Side-chain swaps in a minibinder against a TetR family regulator

The target was a TetR family transcriptional regulator from Bacillales, possibly a single domain of it. The site was a mostly helical surface of aromatic and aliphatic side chains interspersed with charged ones.

Target sequence: MYIVRDNFPVQSFASSMSSASKGAPSFHNKFIAFLIEEFKDEMDKVKNKGLSEDVIVKFAANAYVGVLVSWLKEGMPSSPDIMAKELGILLERIV

Starting minibinder, 84 residues in three helices: QEDEAEEELIEFGQPLRRAILDVLRYKRNGSVSPEELERLWREVFIELARRILADFTEELGQANDGEDEEEAERAFEEVLRALR

Computed backbone of the complex, before any changes:
């Protein structure tokens, strides 16, 4: 039995990700936790517009990875360049 | 082993952390071009996407059987090419 067909990787991978995963893979869960801790080390301790740094870091890390995973599971419905740019702009607005 | 897992997290976490910190500094100082910001975010996006796809390939339980593993690797490379 073949997991990936010869003539298409993106659609096949997207389908595999959607059907196999009950939740996020263990790597990106650990990766989100790592980013949260690293942002705490580098963020200014002064509040940003009345928001705690902990909430900002958690929001940014989860949103970035969540949108990326969702985009992959959907079969990359927009171009990678557009998605990377939009994620970057969102992080810039949050931070 | 924990040390290897931590090393991988550091390697993939550092570029995103550095890019965000650099963007914060550039916004405050106005020293970054929109083109450079876009390049930084594309680099971060590709590295994270690459790692997430590799993790999913591993989770699919593909044995190290050659043919199926080679097809999964080829599909992974095609997705990476589409991301560039």
């Amino acid at each position: 039995m073949y997991i990936v067909r010869d003539n298409f990787p993106v659609q096949s991978f997207a389908s595999s990700m959607s059907s196999a995963s009950k939740g996020a893979p263990s790597f990106h869960n650990k990766f989100i936790a790592f980013l949260i801790e690293e942002f705490k080390d580098e963020m200014d301790k002064v509040k940003n517009k009345g928001l705690s740094e902990d909430v900002i870091v958690k929001f940014a890390a989860n949103a970035y990875v969540g949108v990326l995973v969702s985009w992959l599971k959907e079969g990359m419905p927009s171009s990678p360049d557009i998605m990377a740019k939009e994620l970057g702009i969102l992080l810039e607005r949050i931070v | 082993q924990e040390d290897e897992a931590e090393e991988e997290l550091i390697e993939f976490g550092q570029p995103l952390r550095r890019a965000i910190l650099d963007v914060l500094r550039y916004k405050r100082n106005g020293s970054v071009s929109p083109e450079e910001l876009e390049r930084l975010w594309r680099e971060v996006f590709i590295e994270l996407a690459r790692r997430i796809l590799a993790d999913f390939t591993e989770e699919l339980g593909q044995a190290n059987d050659g043919e199926d593993e080679e097809e999964a690797e080829r599909a992974f490379e095609e997705v990476l090419r589409a991301l560039r």

All structures were computer models, and every effect on binding was predicted from them rather than measured. Each mutant was compared with the best design so far, called the template, and swaps always refer to binder residues.

Leu53Val shortened a helix 2 side chain that touched target Phe13 and Leu72. Predicted affinity was higher, and the mutant became the template. Valine kept both contacts, while binder Phe56 gained target Phe13 and Ser16, suggesting that the smaller residue let the nearby ring settle.

Leu21Arg + Thr57Phe replaced a helix 1 leucine lying against target Glu42 and a helix 2 threonine that grazed target Phe13. The modelled interface improved, and both swaps were kept. Arg21 formed salt bridges with target Glu38 and Glu42, whereas Phe57 found no lasting partner. Charge pairing was the likelier cause, although neither swap was tested alone.

Leu24Phe enlarged a helix 1 residue resting on target Phe39, Glu42 and Val95. Predicted affinity was essentially unchanged, and the template stayed. The ring met the same residues, apparently adding little to what leucine provided.

Lys27Leu + Leu37Arg + Phe56Asp altered a helix 1 lysine salt-bridged to target Glu92, a helix 2 leucine touching that glutamate, and a helix 2 ring contacting target Phe13, Ser16, Met17, Ala20 and Phe27. The modelled interface was about as good as before, and the swaps were dropped. Arg37 took over the salt bridge, while Asp56 retained only target Met17. The contacts did not explain why the lost packing was tolerated.

Leu83Val trimmed a residue in the binder's terminal loop that lay against target Trp71 and Met76. It was predicted to weaken binding and was discarded. Valine made no stable contact, and helix 3 lost contacts with target Pro9, Val10 and Phe13, so leucine's reach probably helped anchor this end.

Leu24Phe + Glu38Gln + Ala63Glu changed the leucine on target Phe39, Glu42 and Val95, a helix 2 glutamate on target Lys85, and a helix 2 alanine with no steady partner. The set was predicted to strengthen binding and was carried forward. Phe24 now also reached target Met43, Gln38 touched target Gly88, and binder Trp41 gained target Phe39 and Val95. Since Leu24Phe alone had been neutral, the gain presumably required at least one of the other swaps.

Gly13Tyr + Ala75Asn replaced a helix 1 glycine that only brushed target Phe34 and a helix 3 alanine on target Pro9. Predicted affinity was higher, and both entered the template. Tyr13 lay against target Phe31 and Phe34, while Asn75 kept the proline contact and hydrogen-bonded to target Ser12. The aromatic packing, the polar bond or both could have been responsible.

Phe56Asp, now alone, removed the ring that spanned target Phe13, Ser16, Met17, Ala20 and Phe27. The modelled interface deteriorated sharply, and phenylalanine was retained. Aspartate still touched target Met17 and Phe27 and hydrogen-bonded to target His28, probably a poor exchange on a largely nonpolar patch. Its earlier tolerance, with other swaps on an older template, suggested that the cost depended on context.

Leu37Arg put a positive charge where leucine had touched target Glu92. It was predicted to diminish binding and was not kept. Arginine formed a salt bridge with that glutamate, but helix 1 lost contacts with target Phe39, Glu42 and Met43, which may have outweighed it.

Arg21His + Phe24His + Arg42Lys changed the arginine paired with target Glu38 and Glu42, the ring on target Phe39, Glu42, Met43 and Val95, and a helix 2 arginine paired with target Asp81. Predicted affinity was much lower, and the template stood. His21 lost its hold on the target and His24 kept only target Glu42, whereas Lys42 preserved its salt bridge. The histidines were thus the likelier cause, though no swap was isolated.

Ala82Arg lengthened a helix 3 residue that scarcely reached target Met76 and Pro80. The modelled interface deteriorated, and alanine stayed. Arginine hydrogen-bonded to the target's Asn7 and Asp6 backbone and touched its Val10 and Met76. However, helix 1 lost contacts with target Phe31, Phe39 and Glu42, perhaps because the binder shifted to fit the long side chain.

Ala72Leu + Ala82Arg replaced a helix 3 alanine lacking a steady partner, along with the alanine near target Met76. The pair was predicted to weaken binding and was set aside. Leu72 reached target Phe13 and Arg82 bonded to target Asn7, but losses along helix 1 again seemed to outweigh the additions.

Glu78Ala + Ala82Arg combined the same swap near target Met76 with removal of a helix 3 glutamate on target Pro9. Predicted affinity was lower, and neither was kept. Ala78 still touched the proline, and Arg82 bonded to the target's Met76 backbone. Helix 1 packing thinned once more, a possible source of the decline.

Asp22Glu + Leu60Ile altered a helix 1 residue without stable target contact and a helix 2 leucine on target Ala20. The modelled interface deteriorated, leaving the template in place. Ile60 moved to target Phe27, and the salt bridges from binder Arg21 to target Glu42 and binder Lys27 to target Glu92 disappeared. Why such mild swaps did this was unclear.

Ala72Leu by itself enlarged the helix 3 alanine that had no steady partner. Predicted affinity hardly moved, and the swap was not adopted. Leucine touched target Phe13 without evident benefit, pointing to Arg82 as the liability in their earlier pairing.

Arg51Gln + Ala82Arg changed a helix 2 arginine lying on target Phe31 and the alanine near target Met76. The mutant was predicted to diminish binding and was dropped. Gln51 kept its contact and Arg82 rested on the methionine. Binder Phe12 lost target Phe31, as in every Arg82 mutant, which suggested a shared cause.

Leu60Ile alone reshaped the side chain touching target Ala20. The modelled interface was of similar quality, and leucine remained. Isoleucine made no persistent contact, implying that this one mattered little and that the earlier decline involved Asp22Glu, alone or in combination.

Leu60Ile + Glu78Ala + Ala82Arg changed the residues beside target Ala20, Pro9 and Met76, respectively. Predicted affinity was lower, and the template was retained. Ile60 had no steady partner, Ala78 kept the proline, and Arg82 bonded to the methionine's backbone. Helix 1 contacts were lost again, consistent with a penalty from Arg82.

The best design carried Gly13Tyr + Leu21Arg + Leu24Phe + Glu38Gln + Leu53Val + Thr57Phe + Ala63Glu + Ala75Asn. Its interface was modelled with confidence, and its predicted affinity was far higher than that of the starting binder.

Final sequence: QEDEAEEELIEFYQPLRRAIRDVFRYKRNGSVSPEELQRLWREVFIELARRIVADFFEELGQENDGEDEEEAERNFEEVLRALR

The trial structures and the complex pointed to the same picture of the site.

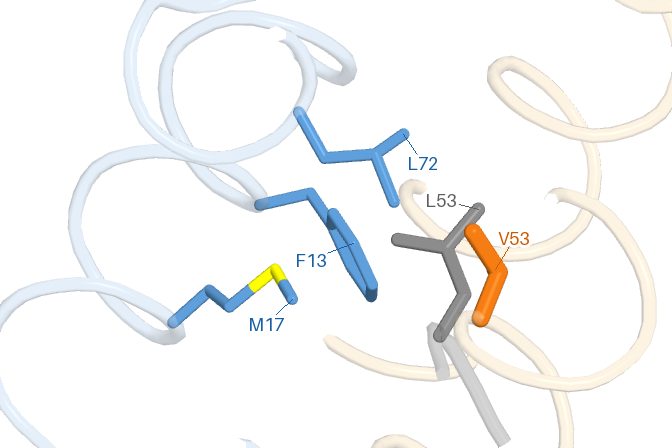
Leu53Val with target Phe13, Met17 and Leu72, showing the old side chain in gray, the new in orange and target residues in blue. Only one of the repeated predictions is pictured each time, with dashes for its possible hydrogen bonds; the text counts only contacts that most of the models share.



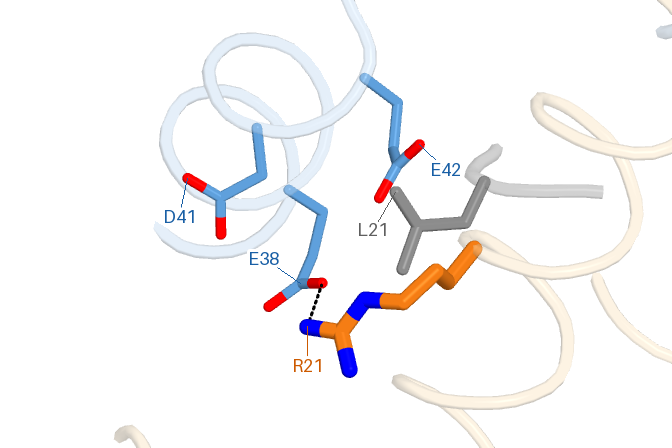
Leu21Arg with target Glu38, Asp41 and Glu42, the old binder overlaid on the new pose.



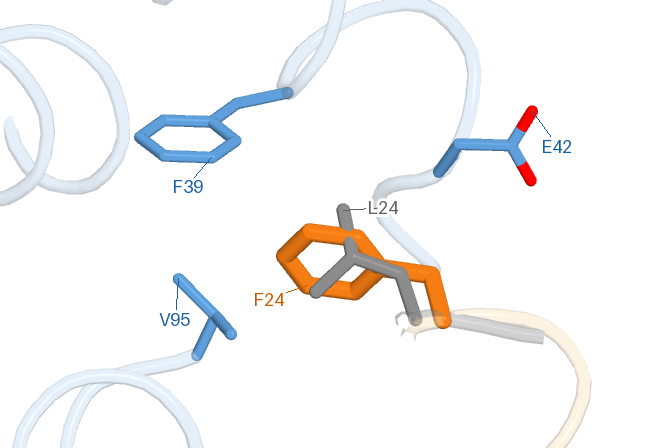
Leu24Phe with target Phe39, Glu42 and Val95.



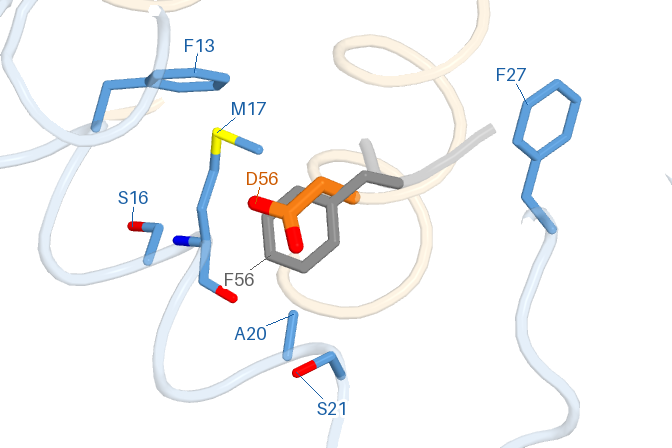
Phe56Asp with target Phe13, Met17 and Phe27.



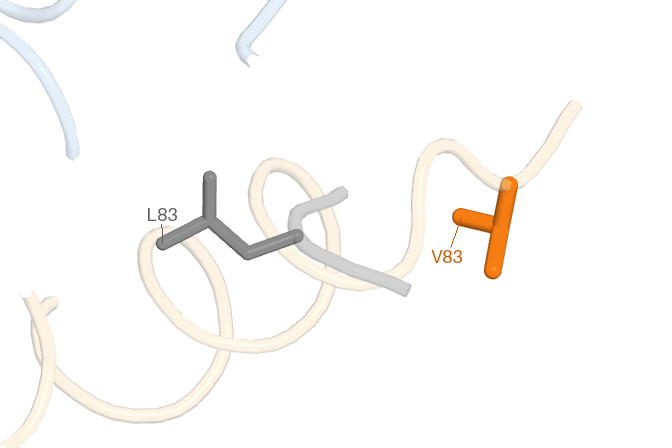
Leu83Val, the old binder overlaid on the new pose.



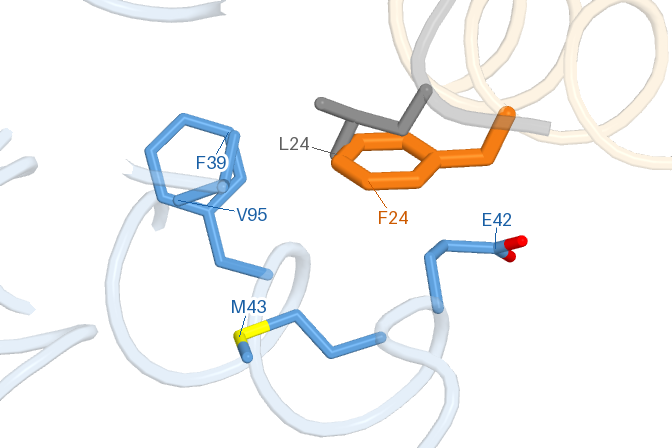
Leu24Phe with target Phe39, Glu42, Met43 and Val95.



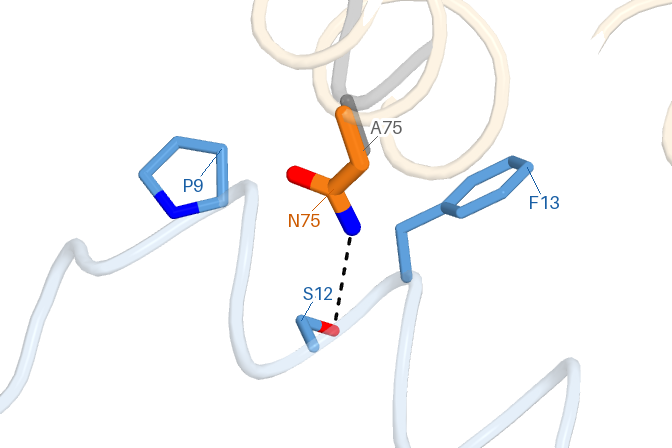
Ala75Asn with target Pro9, Ser12 and Phe13.



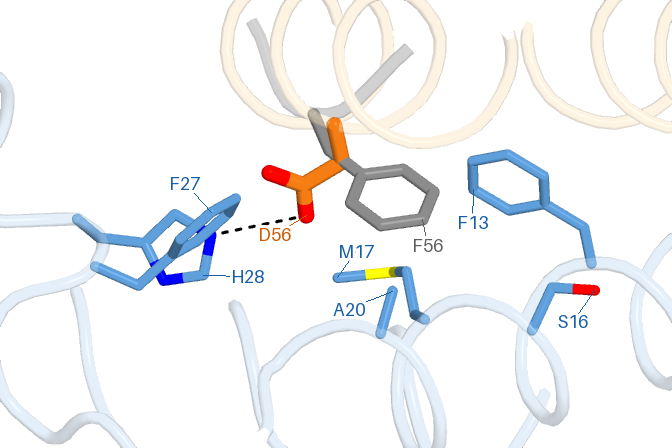
Phe56Asp with target Phe13, Met17, Phe27 and His28.



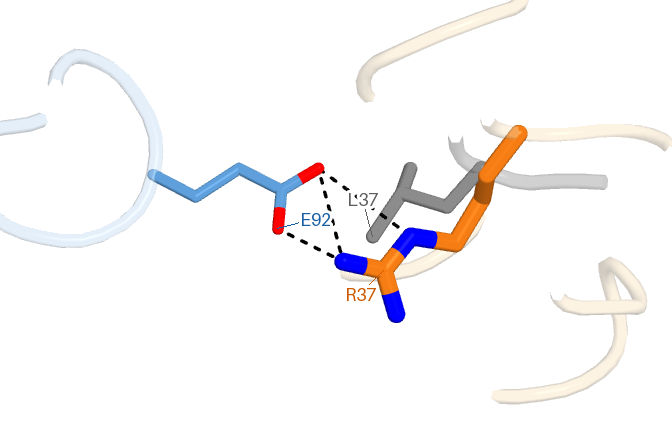
Leu37Arg with target Glu92.



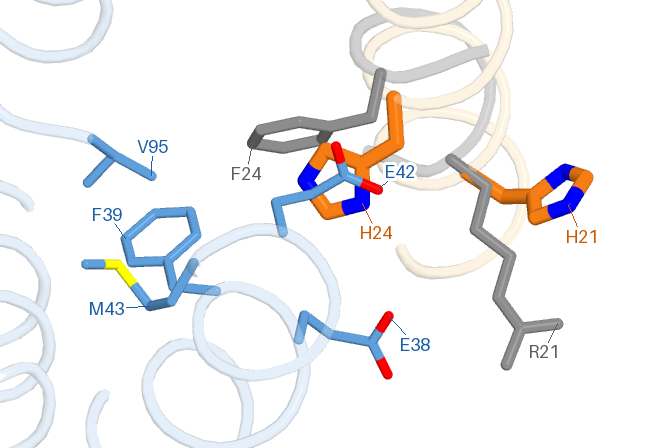
Arg21His + Phe24His with target Glu38, Phe39, Glu42 and Met43.



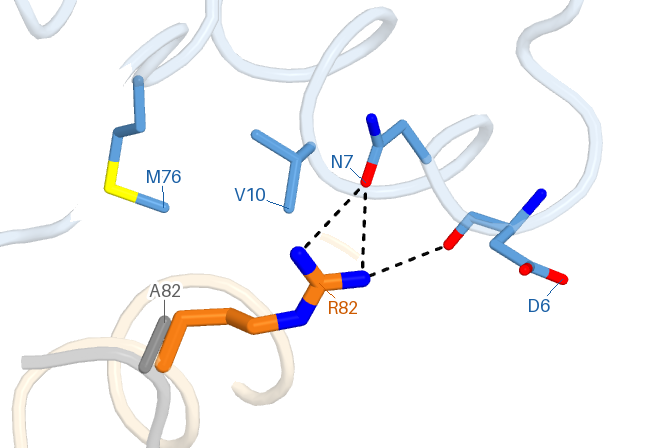
Ala82Arg with target Asp6, Asn7, Val10 and Met76.



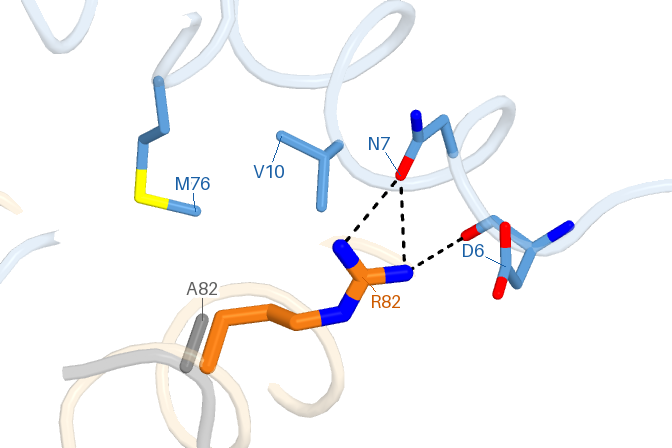
Ala82Arg with target Asn7, Val10 and Met76.



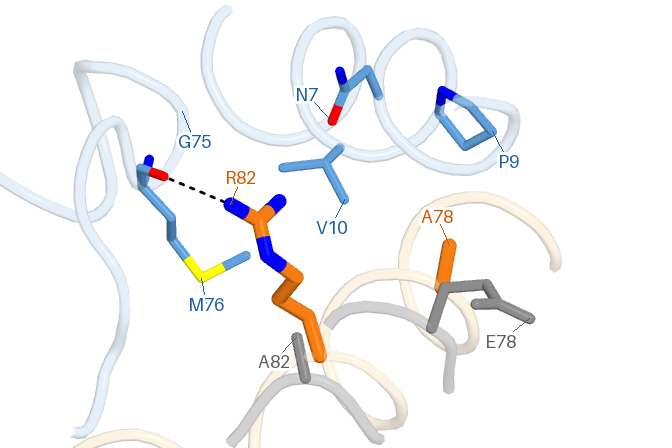
Glu78Ala + Ala82Arg with target Pro9 and Met76.



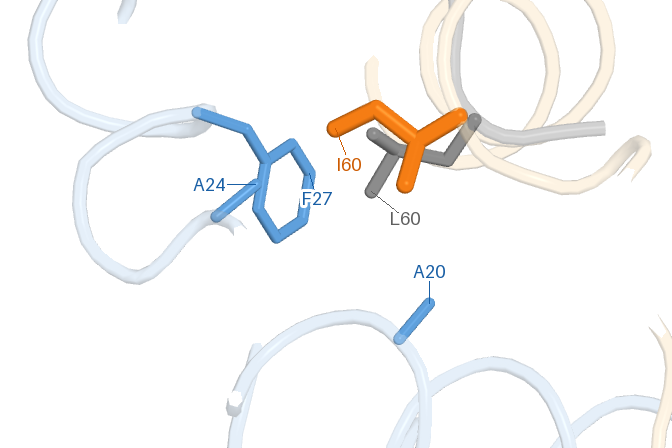
Leu60Ile with target Ala20, Ala24 and Phe27.



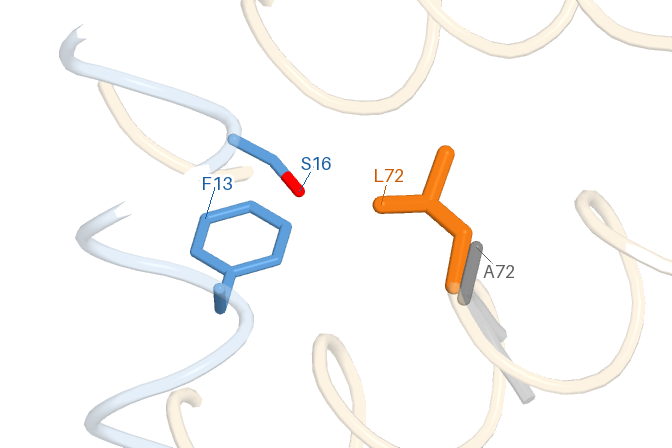
Ala72Leu with target Phe13 and Ser16.



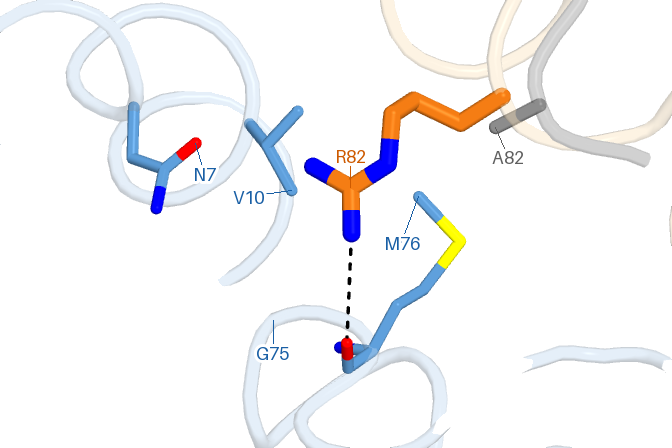
Ala82Arg with target Val10 and Met76.



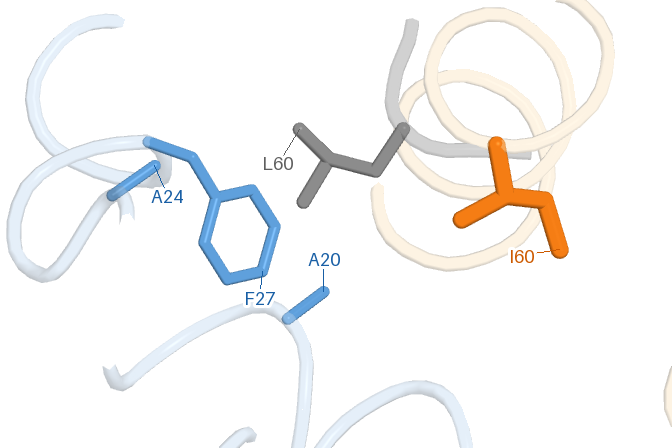
Leu60Ile with target Ala20 and Phe27.



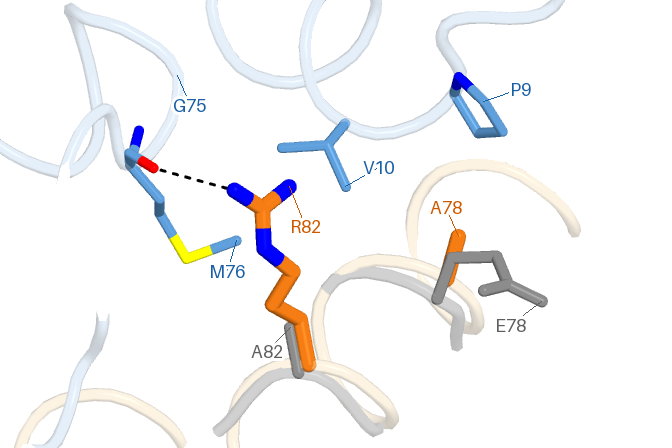
Glu78Ala + Ala82Arg with target Pro9, Val10 and Met76.



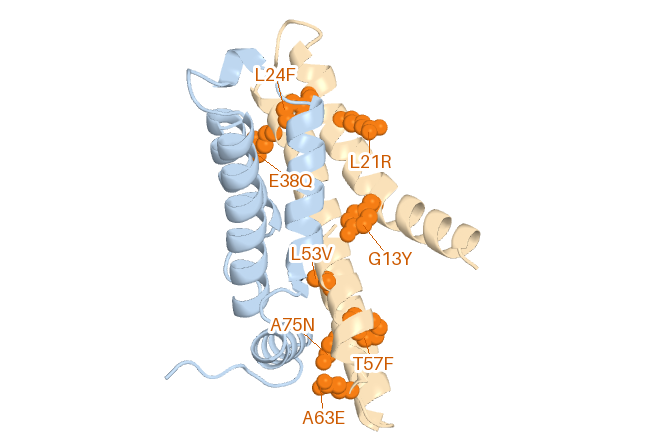
The final complex, target pale blue and binder pale orange, with changed side chains as orange spheres.

The predictions favored a hydrophobic helix 2 face built on binder Trp41, Phe45, Leu48 and Ile52, which were never varied, with a compact valine at 53 and an aromatic ring at 56. On helix 1 they favored arginine at 21 facing target Glu38 and Glu42, phenylalanine at 24, and tyrosine at 13 against target Phe31 and Phe34, although these, like asparagine at 75, won only alongside other swaps. Leucine was preferred to valine at 83. They argued against aspartate at 56, paired histidines at 21 and 24, and arginine at 37 or 82, where new local contacts tended to come with losses along helix 1.